The target is a polymerase nucleotidyl transferase domain-containing protein from Phaeodactylibacter.

Target sequence: MEHSIFETNRTALQSICEKYRVSKLFAFGSVTTARFDYDKSDLDLMVELEHMPPIQKGEYLMAIWNELEQLFGRKVDLLTDQPIQNPYFRSEVFSTRQLIFDGQRKEVSC

Starting minibinder: MEEYLEKLERIFEENPGGSKEALIRDLRRLLNEVHEEKYGMPDSPAGRERKRMLQFVILFIEMLIDILEEMQQ

This is the structural model for those sequences.
Amino acid sequence: MEHSIFETNRTALQSICEKYRVSKLFAFGSVTTARFDYDKSDLDLMVELEHMPPIQKGEYLMAIWNELEQLFGRKVDLLTDQPIQNPYFRSEVFSTRQLIFDGQRKEVSC
Amino acid sequence: MEEYLEKLERIFEENPGGSKEALIRDLRRLLNEVHEEKYGMPDSPAGRERKRMLQFVILFIEMLIDILEEMQQ
Repeated sequence: MEHSIFETNRTALQSICEKYRVSKLFAFGSVTTARFDYDKSDLDLMVELEHMPPIQKGEYLMAIWNELEQLFGRKVDLLTDQPIQNPYFRSEVFSTRQLIFDGQRKEVSC
Repeated sequence: MEEYLEKLERIFEENPGGSKEALIRDLRRLLNEVHEEKYGMPDSPAGRERKRMLQFVILFIEMLIDILEEMQQ
């Protein structure tokens, strides 16, 4: 119901995701709640890329991390598709995550 | 030198010609240590700077794991 930082930046976010072949992008943690502090909070994101050679994947992940920080004007904590072993962290991620870009539809979600 | 990069170096030194499975296991263990520290970092200027270094280390270790997983034996 509320305008989000992702909707505000929809076009640029979609462009970044398409450029780096993102298959899914999720937000999680505080940004998915009414308590998100738009002035101070780090932005917690989780990204999945299309399959690609590992060195290219590493380069793309570094570029995404930097470009998302530039886009949102704040620090970004970027998770990838590697397993999460900490049960408290895993519970936070999976219980709060929201899909914000779907590469199959080329759409930013709010 | 960042202590996680020193630990990373030790993993490869102590497993010369070692099995891909052992390397991946040790890298995943180290990756979890980095995630634990990052998750626990305070919201302070020093903590935010540390988190940024930890994010880089995480992405680097993940790239190494992906390389190892894609290697043909």

Every structure and binding effect described here is a computational prediction, not a measurement.

## Round 1: Q55N + E62D

Shortening two polar side chains on the binder's helix 3, Q55N + E62D, is predicted to be strongly deleterious. In the starting design, Q55 lies against target W65 and L78 and hydrogen bonds to the L78 backbone, while binder E62 hydrogen bonds to target T80 and touches Q82. The variant cannot be placed reliably on the target. Lost reach is a plausible cause, but this round cannot separate the two substitutions. The starting design remains the reference.

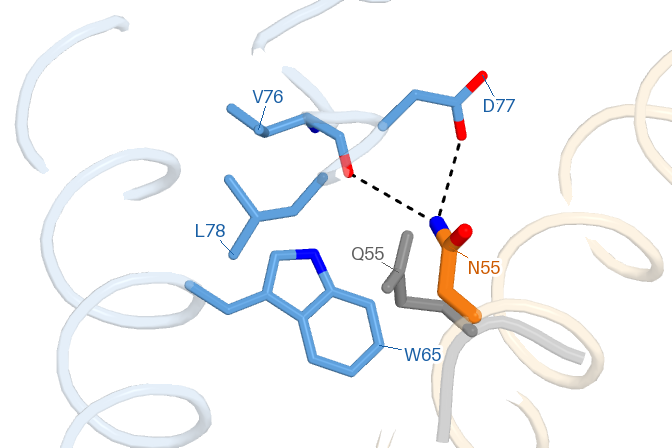
Q55N beside target W65, V76, D77 and L78, with the old side chain gray, the new one orange and the target's residues blue. Here and below, any dashes link polar atoms that lie close in one sampled model; some don't hold up in repeat predictions, and the text doesn't count them.

## Round 2: F56L

F56L, also on helix 3, ranks lower than the reference. The phenylalanine rests on target M62, and leucine touches both M62 and W65. Elsewhere, binder K38 stops packing against target D77, and binder K51 loses its salt bridge to target D42. The smaller side chain may seat the helix differently on this hydrophobic patch.

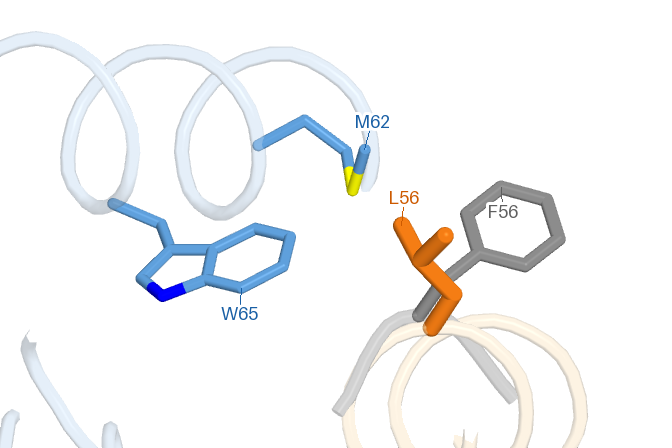
F56L with target M62 and W65.

## Round 3: Y39R

On helix 2, Y39R is expected to help. Arginine lies against target F89, as tyrosine did, and binder E36 gives up its packing against target N86. Arginine's long chain and flat guanidinium can suit an aromatic neighbour, but these contacts do not explain the gain. The variant becomes the reference.

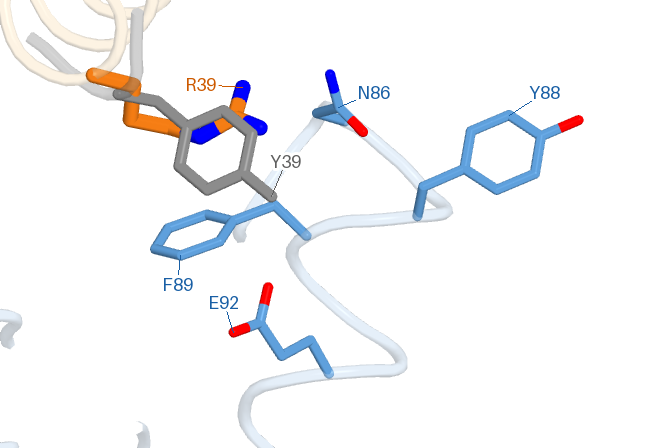
Y39R near target N86, Y88, F89 and E92.

## Round 4: G47N + R52T

The helix 3 pair G47N + R52T ranks higher. Binder position 47 makes no lasting target contact either way, though replacing glycine could steady the helix. Binder R52 touched target W65 and formed a salt bridge with E69, but sat near the target's positive K75. Threonine keeps the W65 contact and drops both charge interactions. Binder loop residue D43 now meets target D42 and hydrogen bonds to its backbone, while binder K51 loses its bridge to target D77.

Reduced repulsion, a steadier helix or the new loop contact could each contribute, so neither substitution gets sole credit. Both join Y39R in the reference.

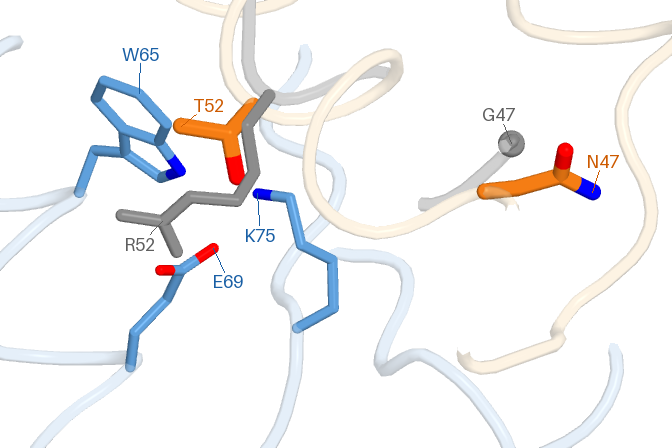
R52T and G47N, with target W65, E69 and K75.

## Round 5: R29N

R29N is predicted to be neutral and is not kept. Either side chain at this helix 2 position only grazes target Q85, so there is probably little to lose.

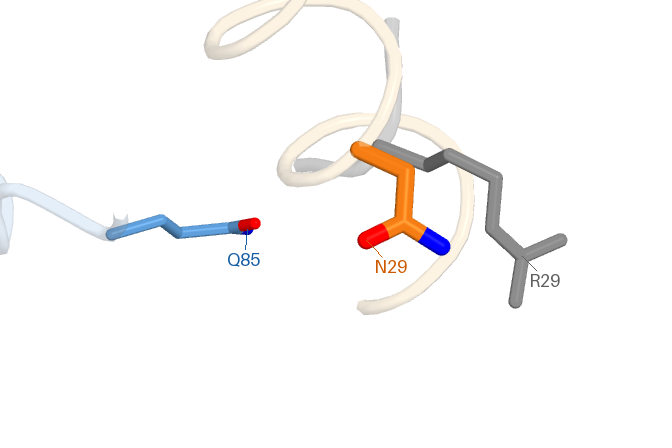
R29N beside target Q85.

## Round 6: R48A

Trimming a helix 3 arginine, R48A, leaves the ranking about the same. Both residues make only marginal contact with target K75, and removing a positive charge near that lysine brings no evident benefit. The reference keeps R48.

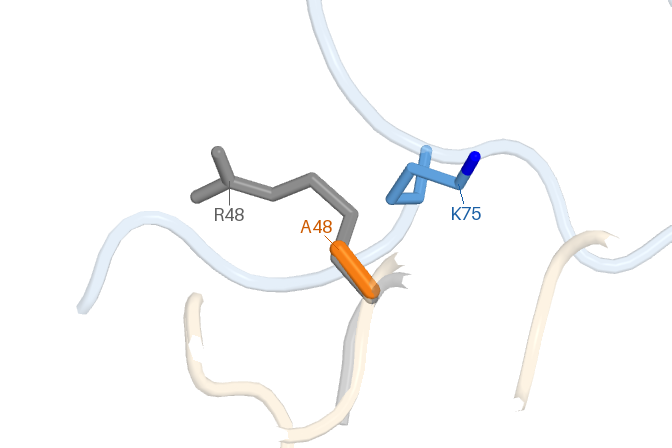
R48A beside target K75.

## Round 7: H35R + E36D

Together, H35R + E36D on helix 2 are expected to hurt. Histidine only brushed target L79, whereas arginine lies against L79 and Q82 and hydrogen bonds to the target backbone at Q82 and P83. Binder D36 retains the hydrogen bond to target N86 and adds packing there. A backbone hydrogen bond with target Q85 passes from binder R28 to N32.

The richer contacts do not account for the result. Desolvating the arginine may be costly, and aspartate favors helices less than glutamate does. Neither substitution is kept.

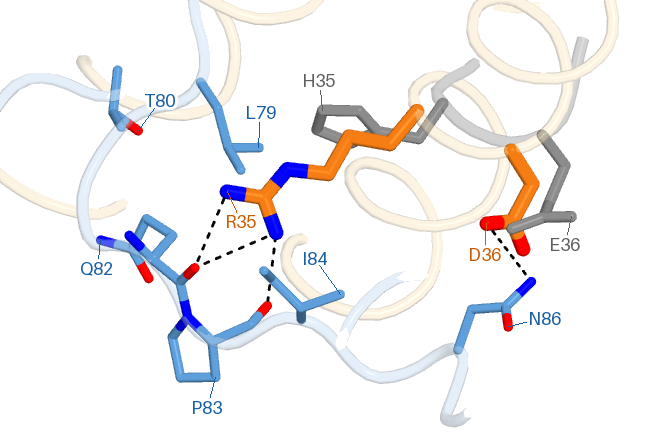
H35R + E36D among target L79, T80, Q82, P83, I84 and N86.

## Round 8: R28K + E70F

R28K + E70F ranks level with the reference, which stays as it is. On helix 2, lysine keeps the backbone hydrogen bond with target Q85 but loses arginine's bond to Q82. Near the end of helix 3, phenylalanine rests on target P54 as glutamate did, and binder I67 picks up target I55. Both positions may be tolerant, or a loss and a gain may cancel.

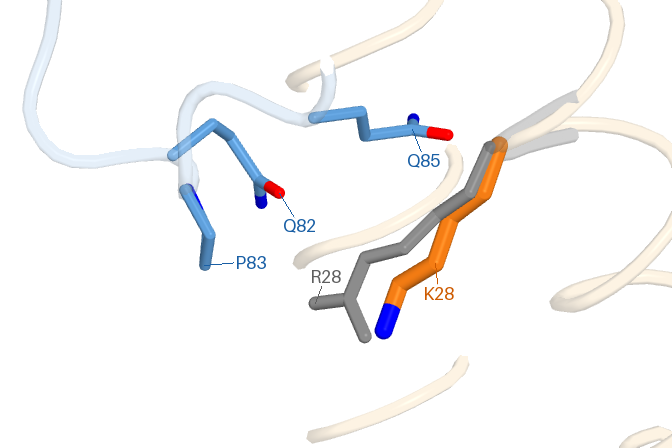
R28K with target Q82, P83 and Q85.

## Round 9: P45E

The prediction for P45E, early in helix 3, is neutral. Neither proline nor glutamate holds a contact with the target, which fits the lack of effect. The proline stays.

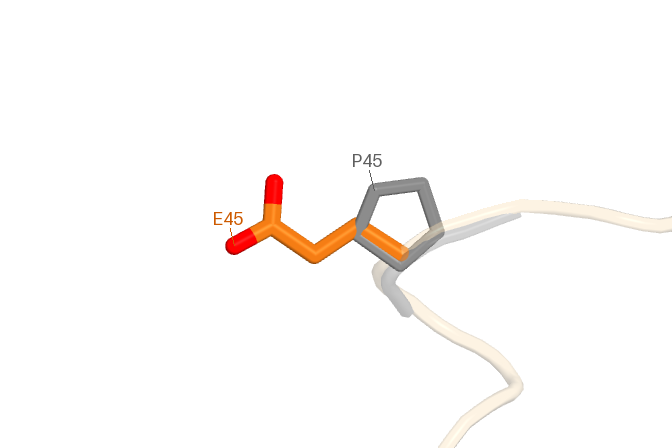
P45E, with no target residue near enough to draw.

## Round 10: R39L

R39L is expected neither to help nor to hurt. Leucine covers target F89 as arginine does, and binder R48 gains contact with target K75. A positive charge at binder position 39 therefore seems unnecessary, and arginine may serve mainly through its aliphatic stretch. The reference retains R39.

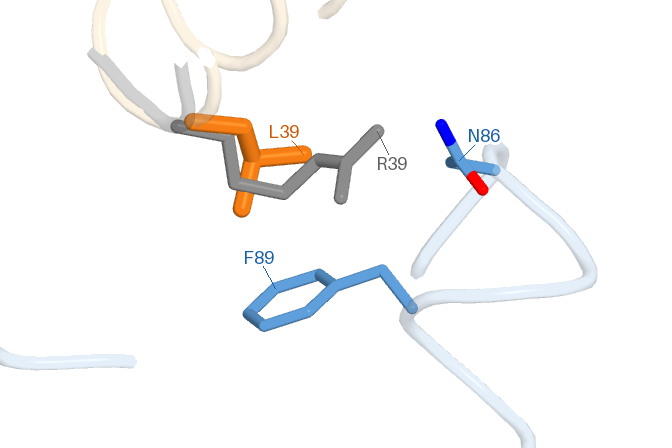
R39L near target N86 and F89.

## Round 11: D43E

In the loop between helices 2 and 3, D43E is predicted to be neutral and is not adopted. Both acids touch target S41 and D42, hydrogen bond to the D42 backbone and sit close to its negative charge. The loop apparently absorbs the extra methylene.

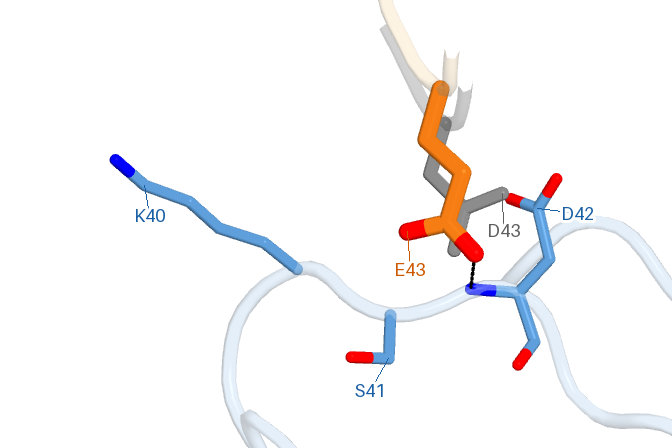
D43E with target K40, S41 and D42.

## Round 12: R28L + R39W

With R28L + R39W, the design ranks lower. Binder R28 hydrogen bonded with target Q82 and Q85, while leucine scarcely reaches either. Tryptophan spreads over target Y88 and F89 and hydrogen bonds to E92, and binder D43 comes near the like-charged target D77. The lost bonds at position 28 may outweigh the added aromatic contact, although the bulky tryptophan could itself be unfavorable. The pair is dropped.

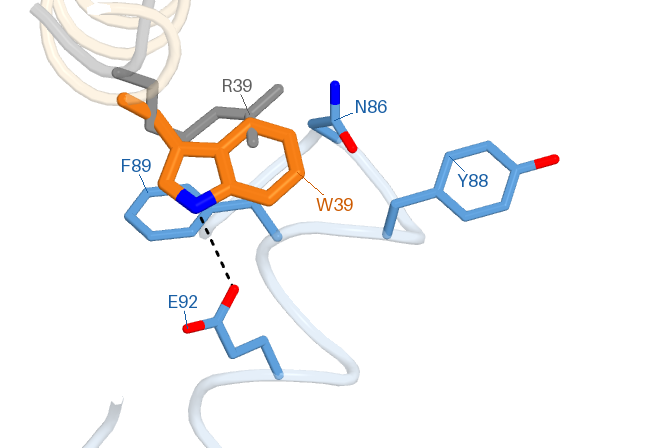
R39W near target N86, Y88, F89 and E92.

## Round 13: L59V

L59V, in the middle of helix 3, is expected to hurt badly. Leucine sits against the hydrophobic surface of target L61, M62 and W65. Valine retains the first two and touches target G58, but no longer reaches W65. Binder M63 shifts from target G58 to I55, and binder R28 loses its bond to target Q82. The short, beta-branched side chain probably underfills the site and disturbs the surrounding fit. L59 stays in the reference.

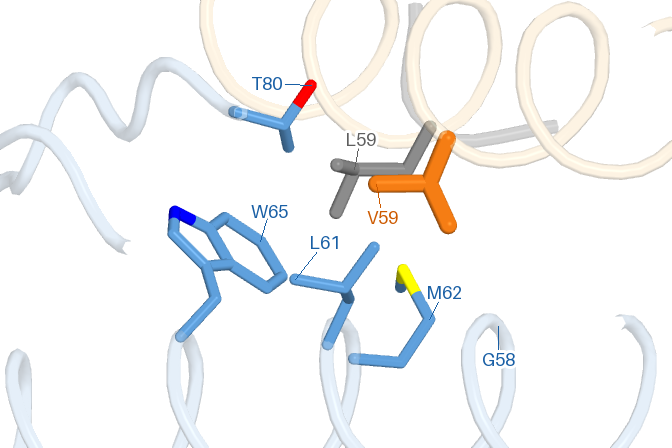
L59V among target G58, L61, M62, W65 and T80.

## Round 14: E62K + I65M

E62K + I65M, on helix 3, is predicted to be deleterious and is not kept. Lysine gives up glutamate's hydrogen bond to target T80, gaining a salt bridge to target D81 but also approaching the target's positive K57. Methionine loses the slight contact isoleucine had with target Q82, and binder R28 and D66 both lose their hydrogen bonds to that glutamine. Disruption of this polar network is a likely cause, though the two substitutions are not separated.

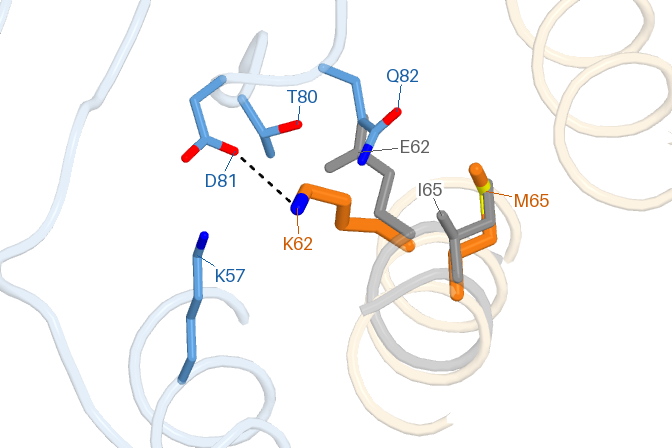
E62K + I65M with target K57, T80, D81 and Q82.

## Round 15: L59Q + M63V

L59Q + M63V ranks far lower than the reference. Binder L59 covered target L61, M62 and W65, and binder M63 lay over target G58, but the variant has no dependable bound model. A polar amide would suit that hydrophobic surface poorly, and valine may be too short to fill the space over the glycine. Either could contribute, and neither is carried forward.

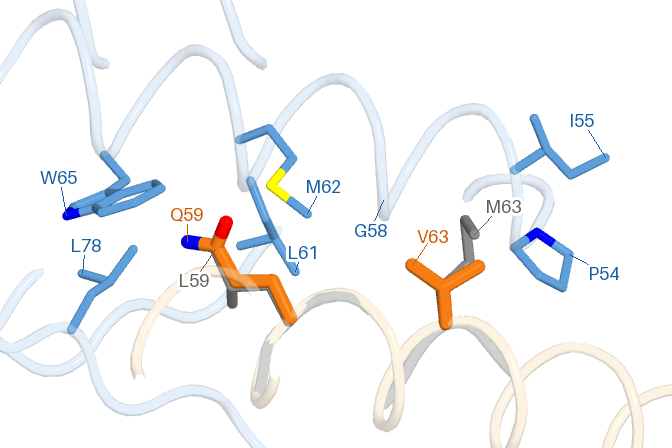
L59Q + M63V laid onto the reference's pose, with target P54, I55, G58, L61, M62, W65 and L78.

## Round 16: E62D

On its own, E62D is predicted to be neutral, leaving the reference unchanged. Aspartate preserves the hydrogen bond to target T80 and adds one to Q82, but lies near the target's negative D81, and binder R28 loses its backbone bond with target Q85. Since the shorter acid is tolerated here, the large drop in round 1 probably came from Q55N or from the combination, although that round used a different reference.

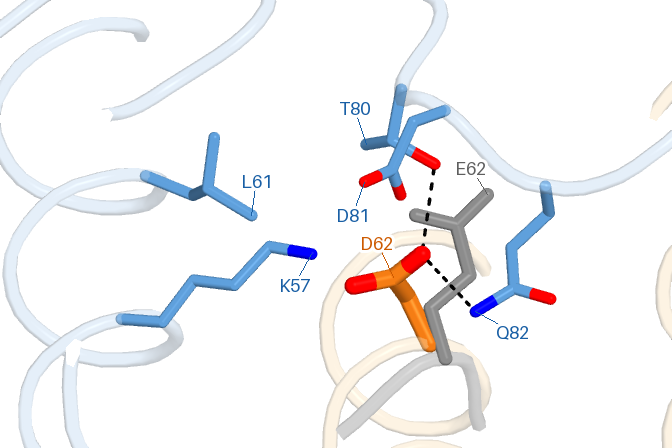
E62D with target K57, L61, T80, D81 and Q82.

## The final design and what the target wants

The best design carries Y39R + G47N + R52T. It ranks far higher than the start, and its interface is predicted with confidence.

Final sequence: MEEYLEKLERIFEENPGGSKEALIRDLRRLLNEVHEEKRGMPDSPANRERKTMLQFVILFIEMLIDILEEMQQ

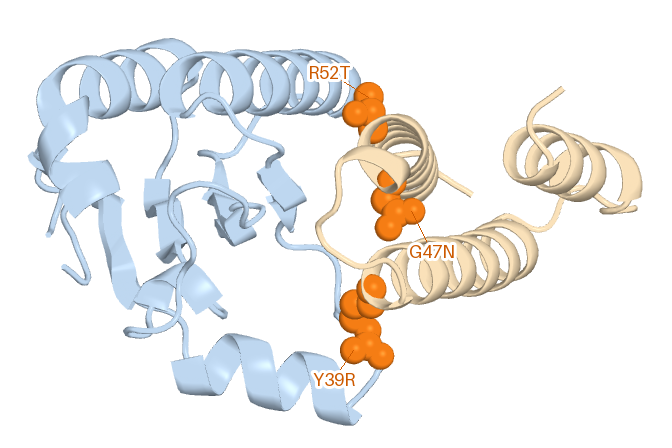
The final complex, with the target pale blue, the binder pale orange and the side chains that differ from the start as orange spheres.

The predictions favor a helix 3 that fills the target's hydrophobic patch at L61, M62 and W65. The clearest preference is for leucine over valine at binder position 59, followed by phenylalanine over leucine at 56. Binder Q55 probably needs its full length to reach the target's L78 backbone. Nearby, threonine at binder position 52 together with asparagine at 47 is favored.

Around that core, the models favor hydrogen bonds to target T80 and Q82, supplied by binder R28, D66 and either acid at 62. Binder K38, K51 and D66 form salt bridges with target D77, D42 and K57 respectively, though none was substituted. Against target F89, arginine at binder position 39 outranks tyrosine, and leucine does about as well as arginine. Binder positions 29, 43, 45 and 48 tolerate the substitutions tried.

The predictions argue against shrinking the binder's hydrophobic core. With less certainty, since these substitutions came in pairs, they also disfavor a polar residue at 59, a positive charge at 62 and a nonpolar residue at 28. Extra contacts along helix 2 do not by themselves improve predicted binding.